# Shaping an antibody against an SbsA Ig-like domain-containing protein

The starting design is an antibody Fv with no convincing position on its target, an SbsA Ig-like domain-containing protein. All structures and outcomes here are computed, not measured.

Target: MVRAKFKCQSNVDGMVVMTPVYSGSEENKAFWEYTPAGSITLTITNEAARDQFQPGEEYFVDFTPAAVNAQ

Starting design: VH: QVQLQESGPGLVKPSETLSLTCAVSGYSIGPGYYLGWIRQPPGKGLEWIGSILARGLTYYNPSLKSRVTISVDTSKNQFSLKLSSVTAADTAVYYCAGAHMEDLKEENWGQGTLVTVSS VL: QSVLTQPPSVSAAPGQKVTISCSGSSSSSLLLLLSWYQQLPGTAPKRLIYDILNRLSGIPDRFSGSKSGTSATLGITGLQTGDEADYYCGTLKLPFIEVFGGGTKLEIK

Computed backbone of the complex, before any changes:
């Protein structure tokens, strides 16, 4: 499992854009080692779920392989 | 305050390489800062040429990709554009514009520089 | 080559209202982080609106942005002769790739 931190930059009608937090994240220093690059873009049609993402707020993103713990 | 200024020759001969520099002041080019090159032929619309992150990753307009190189020199706080094998169709005002990945409000444009491709 | 479509021109009288559309094709993702720019004759583009809805500091509130489906709209009320310019929409298609609309000439008659 690896963890990164992203900042929500935009949520217009469920079109969510998030970019990596640049400084002040030990997770991102470990994940990227250098300056973070990348983005997360989501189109969220579920109205309740779209309200979870607020511009300016930060979120942890955990990447866990889907086949982990099969045994 | 971040300020951008384009510089380079205003006249380039056909088949040669167009070369421009964008100097950034009021901000040290750092991680997450990125710069785009945009051009506008006289009387026509804006065309994105390409962009570069301060760490060197580049993205190019597919229609120009074979002829364009964008680079950064963080020690000089400058970006550059090279467009090879130019023709009269490359005559345009060339702009640089800089932005930061974490701040949607921050976008700064240079004043633009006219480059004419003519014999 | 632009995937953002704008009308080539619009016109209105001083004091009136005008809207300028910017339409993506079949995907709303073409409106991601869409900005509106004003270009007065002989000058560099000036950003008015970012992320579809948000006015930049110092931009009068008679400039507004909105969205409906795969289309974004710039609204200008109380038109002044100084508003005569070319207007462009621009959007992020992929990280750090921008796409511009073809531009709309606003004539004040």
């Amino acid at each position: 499992m690896v963890r990164a931190k992203f900042k929500c930059q935009s949520n217009v009608d469920g079109m969510v854009v998030m970019t990596p937090v640049y400084s002040g994240s030990e997770e991102n220093k470990a994940f990227w080692e250098y300056t973070p690059a990348g983005s997360i873009t989501l189109t969220i049609t579920n109205e309740a779920a779209r309200d979870q993402f607020q511009p300016g707020e930060e979120y942890f993103v955990d990447f866990t392989p889907a086949a982990v713990n099969a045994q | 305050q971040v300020q951008l200024q384009e510089s380079g020759p205003g006249l380039v001969k056909p088949s040669e390489t167009l070369s421009l520099t964008c100097a950034v002041s009021g901000y040290s080019i750092g991680p997450g800062y990125y710069l785009g090159w945009i051009r506008q032929p006289p009387g026509k619309g804006l065309e994105w040429i390409g962009s570069i992150l301060a760490r060197g990753l580049t993205y190019y307009n597919p229609s120009l990709k074979s002829r364009v190189t964008i680079s950064v020199d963080t020690s000089k706080n400058q970006f550059s554009l090279k467009l090879s094998s130019v023709t009269a169709a490359d005559t345009a005002v060339y702009y640089c514009a800089g932005a930061h990945m974490e701040d949607l409000k921050e976008e700064n444009w240079g004043q633009g520089t006219l480059v004419t491709v003519s014999s | 080559q632009s995937v953002l479509t704008q009308p080539p021109s619009v016109s209105a009288a001083p004091g009136q209202k005008v809207t300028i559309s910017c339409s993506g094709s079949s995907s709303s993702s073409l409106l991601l982080l869409l900005s509106w720019y004003q270009q007065l004759p002989g000058t560099a583009p000036k950003r008015l609106i970012y992320d579809i809805l948000n006015r930049l500091s110092g931009i009068p509130d008679r400039f507004s942005g909105s969205k409906s489906g795969t289309s974004a709209t710039l609204g200008i009320t109380g038109l002044q002769t100084g508003d005569e310019a070319d207007y462009y929409c621009g959007t992020l298609k992929l990280p750090f790739i921008e796409v511009f609309g073809g531009g709309t000439k606003l004539e004040i008659k």

Binder residues are marked HC (heavy chain) or LC (light chain) and numbered sequentially along each chain. Unmarked residues are the target's. Each trial modifies the incumbent, the best design so far, and is compared with it.

## Trial 1

Problem: Replace P with A at HC position 31 (CDR-H1) and L with G at LC position 33 (CDR-L1). Neither has defined contacts. What is the predicted effect on binding?

Solution: Decline. The binder remains unplaced, so contacts cannot explain why. The start stays the incumbent.

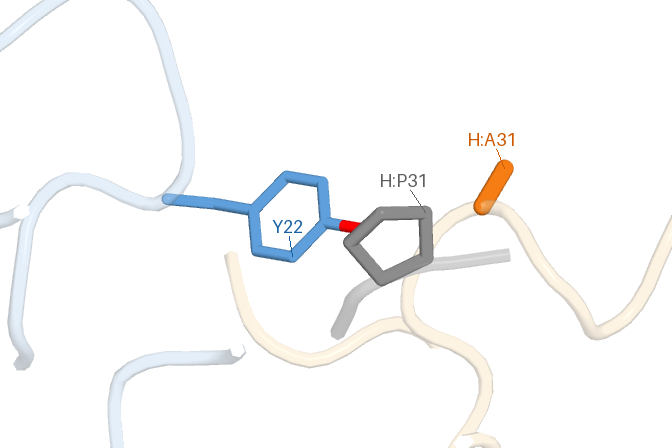
HC P to A at position 31 near Y22, with the old binder overlaid on the new pose (old side chain gray, new orange, target blue). In every panel, a dashed line is a polar contact in that particular model; a bond that most other predictions lack is treated as absent in the text.

## Trial 2

Problem: Try A to L at HC position 99 (CDR-H3) and F to Y at LC position 96 (CDR-L3), again without known contacts. What is the predicted binding outcome?

Solution: An improvement, and both replacements carry forward. A pose emerges in which LC Y96 hydrogen-bonds to Y22 and the G38 backbone and rests against G38. Its added hydroxyl plausibly anchors these target loops, though HC L99, lacking steady contacts, could help indirectly.

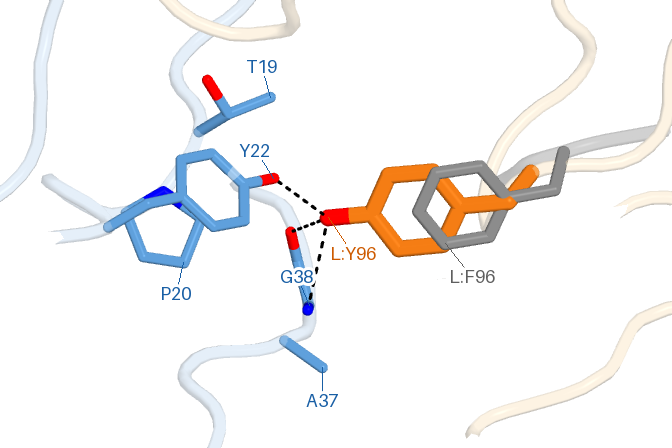
LC F to Y at position 96, with T19, P20, Y22, A37 and G38.

## Trial 3

Problem: LC L32 (CDR-L1) lies against V17 and T41, while LC P95 (CDR-L3) has no stable contact. Does L to A at position 32 with P to V at 95 improve, impair or maintain predicted binding?

Solution: It likely improves it greatly, and both are kept. LC V95 packs against T19 and S39, LC A32 only grazes M15 and V17, and LC L94 loses its packing on S39. Less bulk at one site and a branched side chain at the other may seat the binder better on the strands.

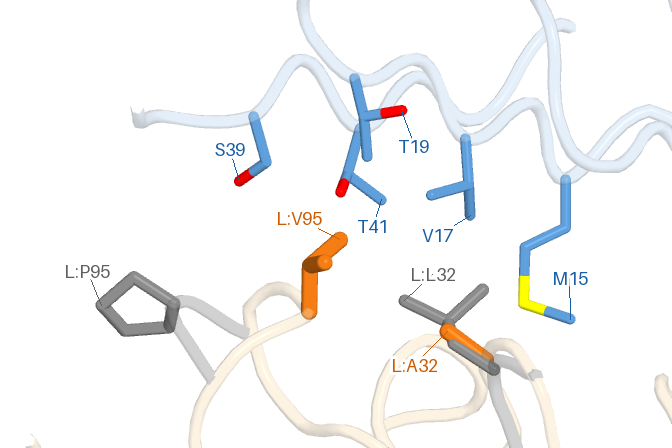
LC L to A at position 32 and P to V at 95, with M15, V17, T19, S39 and T41.

## Trial 4

Problem: In CDR-L2, LC D51 hydrogen-bonds to S10 and LC L53 rests on V12. What is predicted for D to N at position 51 with L to Y at 53?

Solution: Decline, so the incumbent stands. LC N51 bonds to the Q9 backbone instead, while LC Y53 keeps V12 and hydrogen-bonds to D13. The new bonds may not compensate for losing a charged acceptor at S10.

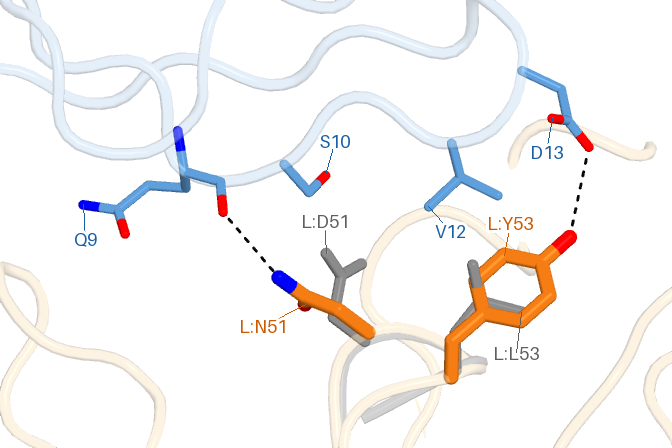
LC D to N at position 51 and L to Y at 53, with Q9, S10, V12 and D13.

## Trial 5

Problem: HC L104 (CDR-H3) packs against Q9, and LC D51 bonds to S10. What is the expected outcome of L to F at HC position 104 with D to Q at LC position 51?

Solution: A reduction, and neither is kept. HC F104 adds T19 to its contacts. LC Q51 bonds to the Q9 backbone and merely leans on S10, again suggesting that an amide substitutes poorly for the carboxylate.

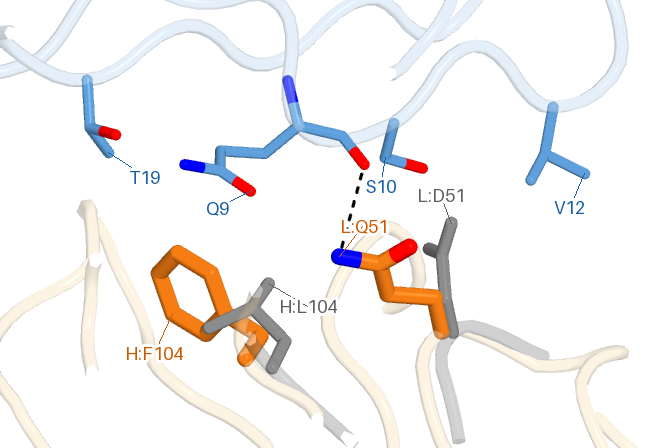
LC D to Q at position 51 and HC L to F at 104, with Q9, S10, V12 and T19.

## Trial 6

Problem: LC D51 bonds to S10, and LC L94 (CDR-L3) brushes S39. Estimate the effect on binding of D to I at position 51 with L to V at 94.

Solution: They likely impair it severely and are dropped. LC I51 packs against Q9 and S10, but its side chain cannot hydrogen-bond. The shorter LC V94 loses S39. Either loss could matter.

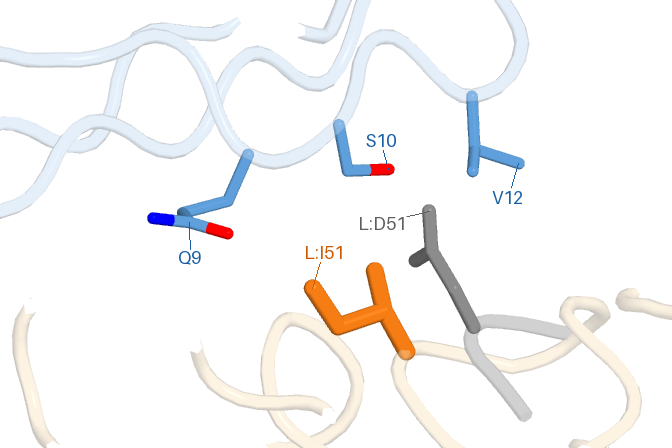
LC D to I at position 51, with Q9, S10 and V12.

## Trial 7

Problem: HC P31 and HC M101 (CDR-H3) both pack against Y22, and the latter's backbone bonds to Q9. Which word describes the prediction for P to F at position 31 with M to S at 101?

Solution: Decline, and both are discarded. Each new residue only skims Y22, and the Q9 bond disappears. Serine is probably too small to cover the ring as methionine does.

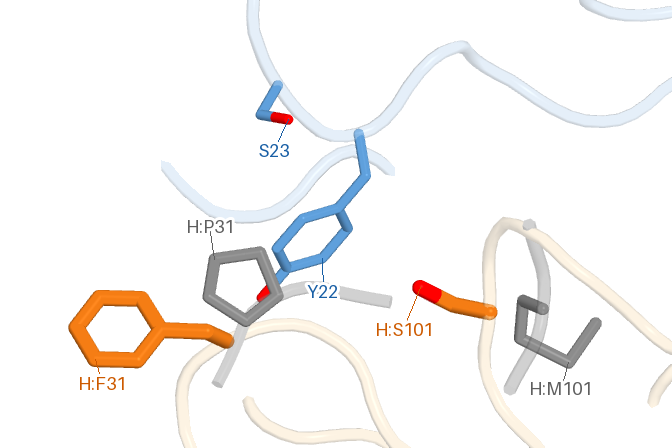
HC M to S at position 101 and P to F at 31, with Y22 and S23.

## Trial 8

Problem: HC L53 (CDR-H2) nestles against Y22, T35 and A37, while LC L94 brushes S39. What is predicted for L to I at HC position 53 with L to V at LC position 94?

Solution: A large reduction, so the incumbent stays. HC I53 just grazes T35, suggesting that branching near the backbone fits poorly here. LC V94 again loses S39, and its presence in two steep declines makes it equally suspect.

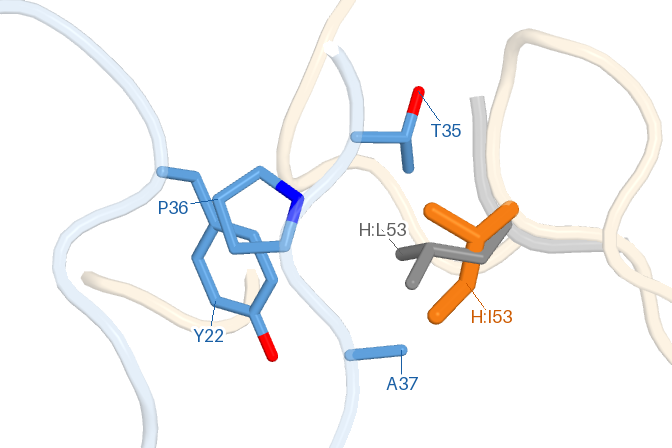
HC L to I at position 53, with Y22, T35, P36 and A37.

## Trial 9

Problem: HC Y59 (CDR-H2) lightly touches A37, and LC I52 (CDR-L2) rests on V12. Estimate how Y to N at HC position 59 and I to Y at LC position 52 affect binding.

Solution: They likely impair it greatly, and neither stays. LC Y52 retains V12, but HC N59 loses contact, and HC L53 and HC L57 leave T35. The larger ring at one end or the missing ring at the other may shift the binder.

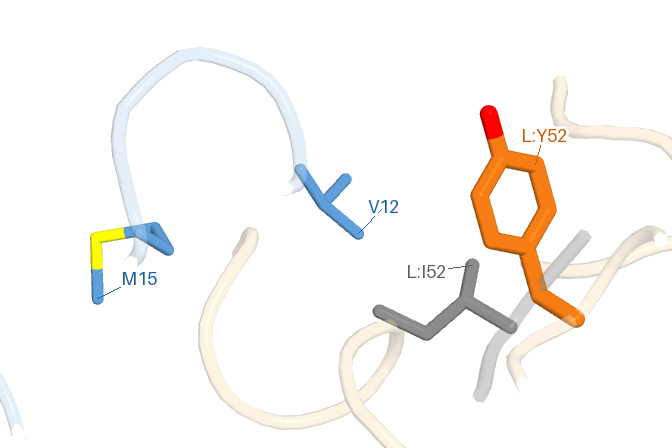
LC I to Y at position 52, with V12 and M15.

## Trial 10

Problem: LC L94 brushes S39, and LC Y96 bonds to Y22 and G38. What is predicted for L to T at position 94 with Y to Q at 96?

Solution: Decline, and both are dropped. LC T94 still brushes S39, but LC Q96 holds no steady contact and LC V95 loses T19 and S39. A flexible amide apparently cannot replace a hydroxyl held on a rigid ring.

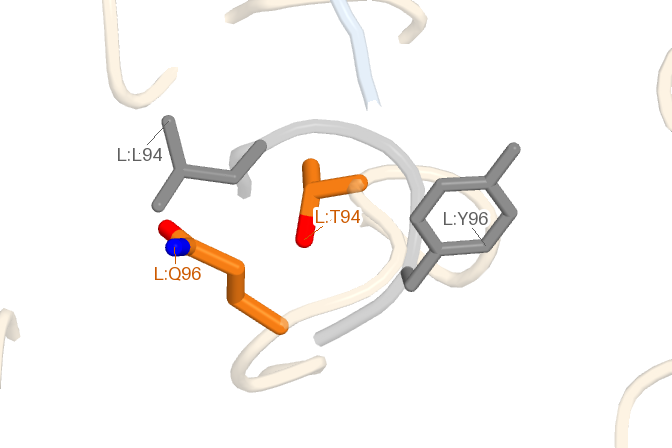
LC Y to Q at position 96 and L to T at 94, with the old binder overlaid on the new pose.

## Trial 11

Problem: HC G32 (CDR-H1) grazes Y22, and LC L33 packs against V17. What is the expected outcome of G to L at HC position 32 with L to G at LC position 33?

Solution: A large reduction, with no reliable pose left. The incumbent stands. Glycine strips away the hydrophobic contact with V17, and leucine may crowd CDR-H1, but their effects cannot be separated.

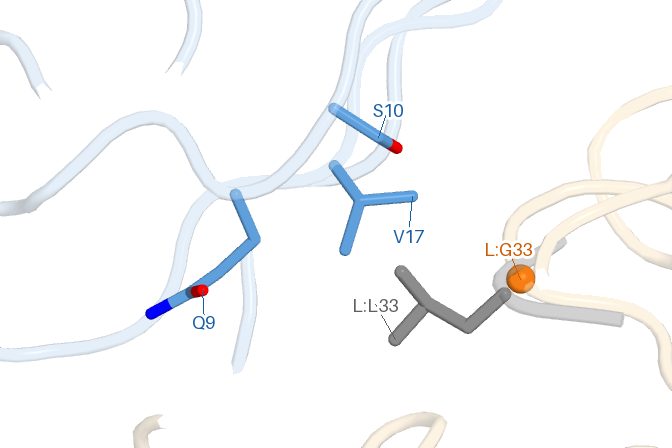
LC L to G at position 33, with Q9, S10 and V17.

## Trial 12

Problem: HC L35 (CDR-H1) has no lasting target contact, and LC L53 rests on V12. Estimate how L to W at HC position 35 and L to R at LC position 53 affect binding.

Solution: They likely improve it, and both carry forward. LC R53 trades V12 for a salt bridge with D13, an acidic loop residue well suited to a long, positive side chain. HC W35 makes no steady contact, though it could contribute from within the binder.

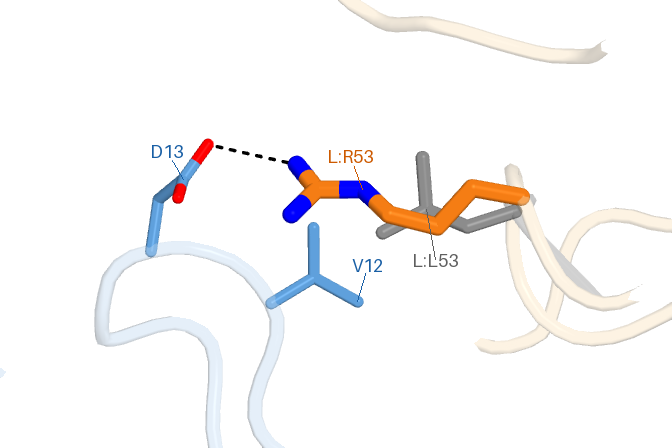
LC L to R at position 53, with V12 and D13.

## Trial 13

Problem: HC M101 contacts Q9 and Y22, while LC S29 (CDR-L1) grazes M15. Which word fits the prediction for M to I at HC position 101 with S to E at LC position 29?

Solution: Decline, so neither is kept. LC E29 only skims M15 and T43. HC I101 keeps Y22 but loses the Q9 bond, which HC E102 takes up. HC L53 loses its packing on Y22 and LC Y96 its bond there, so the fit around that ring may suffer.

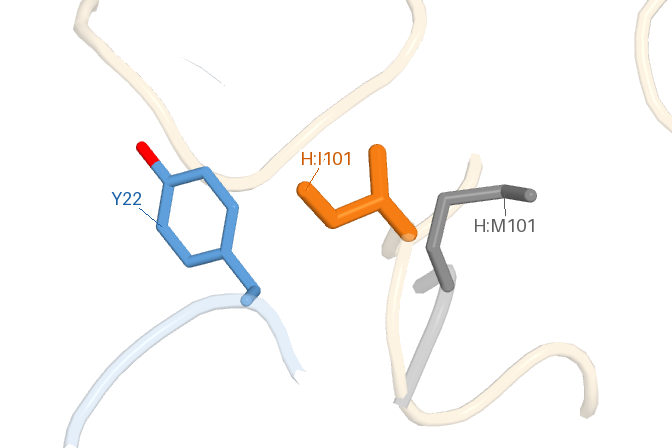
HC M to I at position 101, with Y22.

## Trial 14

Problem: LC S29 grazes M15, and LC E98 (CDR-L3) has no regular target contact. What is predicted for S to E at position 29 with E to W at 98?

Solution: A reduction, and the incumbent holds. LC E29 skims M15 and T43 without a charged partner, and LC W98 gains no contact. HC L53 and HC L57 slip off T35, for reasons the local contacts do not reveal.

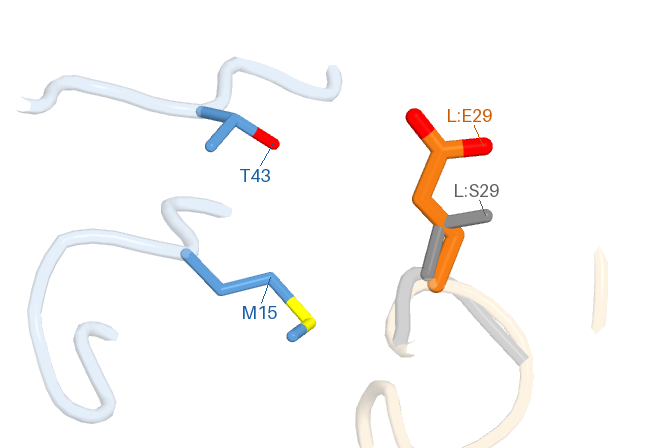
LC S to E at position 29, with M15 and T43.

## Trial 15

Problem: HC R55 (CDR-H2) has no steady contact, while HC M101 engages Q9 and Y22. Estimate the effect on binding of R to G at position 55 with M to I at 101.

Solution: They likely impair it and are discarded. HC G55 brushes T35, HC I101 again lacks the Q9 bond, and HC L53 loses all its packing. Glycine may loosen CDR-H2, or branched isoleucine may shift CDR-H3.

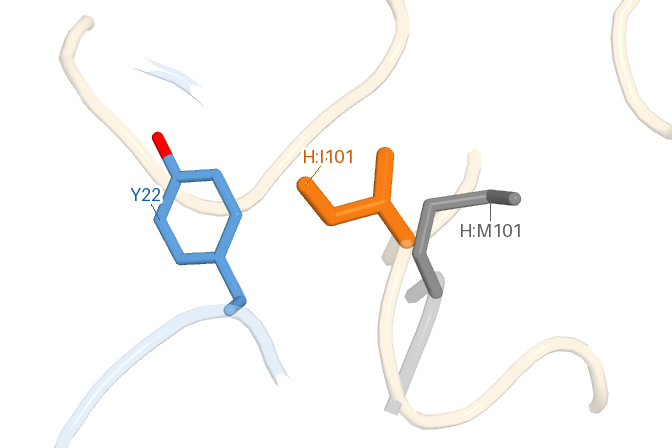
HC M to I at position 101, beside Y22.

## Trial 16

Problem: HC G32 grazes Y22, and LC D51 bonds to S10. What is predicted for G to T at HC position 32 with D to T at LC position 51?

Solution: Decline, and a steep one, so both are dropped. HC T32 skims Y22 and S23, while LC T51 sits near S10 and V12 without a hydrogen bond. Both original residues may matter, since every variant replacing either fares worse, though none is tested alone.

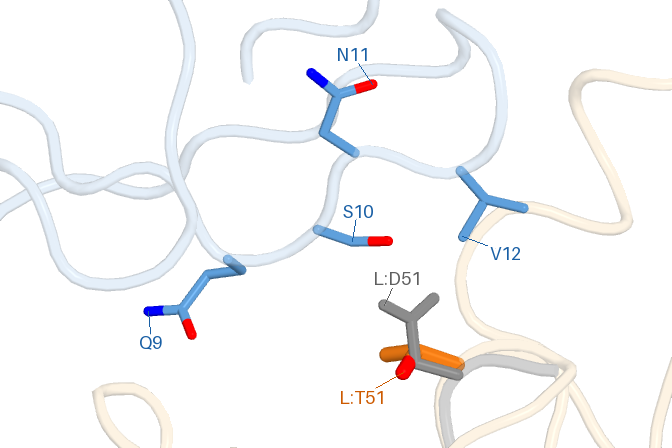
LC D to T at position 51, with Q9, S10, N11 and V12.

## What this target wants

The best design comes from trial 12 and holds the replacements of trials 2, 3 and 12. Its predicted binding is far better than the start's, with moderate confidence in the modelled interface.

Final design: VH: QVQLQESGPGLVKPSETLSLTCAVSGYSIGPGYYWGWIRQPPGKGLEWIGSILARGLTYYNPSLKSRVTISVDTSKNQFSLKLSSVTAADTAVYYCAGLHMEDLKEENWGQGTLVTVSS VL: QSVLTQPPSVSAAPGQKVTISCSGSSSSSLLALLSWYQQLPGTAPKRLIYDIRNRLSGIPDRFSGSKSGTSATLGITGLQTGDEADYYCGTLKLVYIEVFGGGTKLEIK

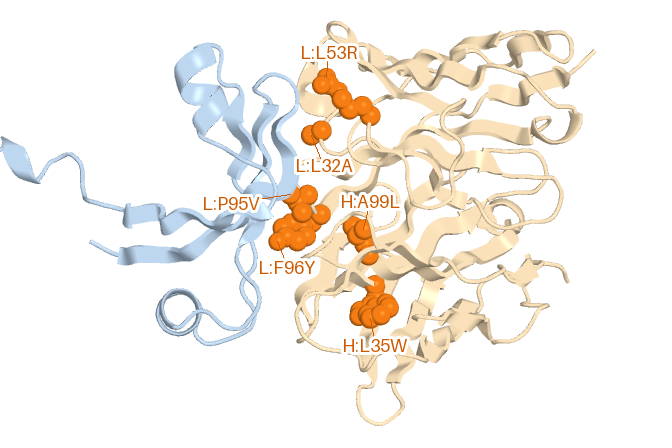
The final complex, with the target pale blue, the binder pale orange and the changed side chains as orange spheres.

Around Y22 and the T35–S39 loop, the predictions favor hydrophobic packing from HC L53, HC L57 and HC M101, plus a hydroxyl-bearing ring at LC 96. CDR-H3 adds backbone bonds from HC M101 to Q9 and from HC E102 to K7, while HC L104 packs against Q9. The backbone of LC L94 bonds to S39.

Along the strands, they favor aliphatic side chains, with LC L33 on V17, LC I52 on V12 and LC V95 on T19, alongside a small residue at LC 32. Charge suits two sites: aspartate at LC 51 for S10, and arginine at LC 53 for D13.

They disfavor neutralizing LC D51, enlarging HC G32, shortening LC L33 or LC L94, removing the ring of LC Y96, and placing isoleucine at HC 53 or HC 101. Because replacements come in pairs, each preference remains an inference.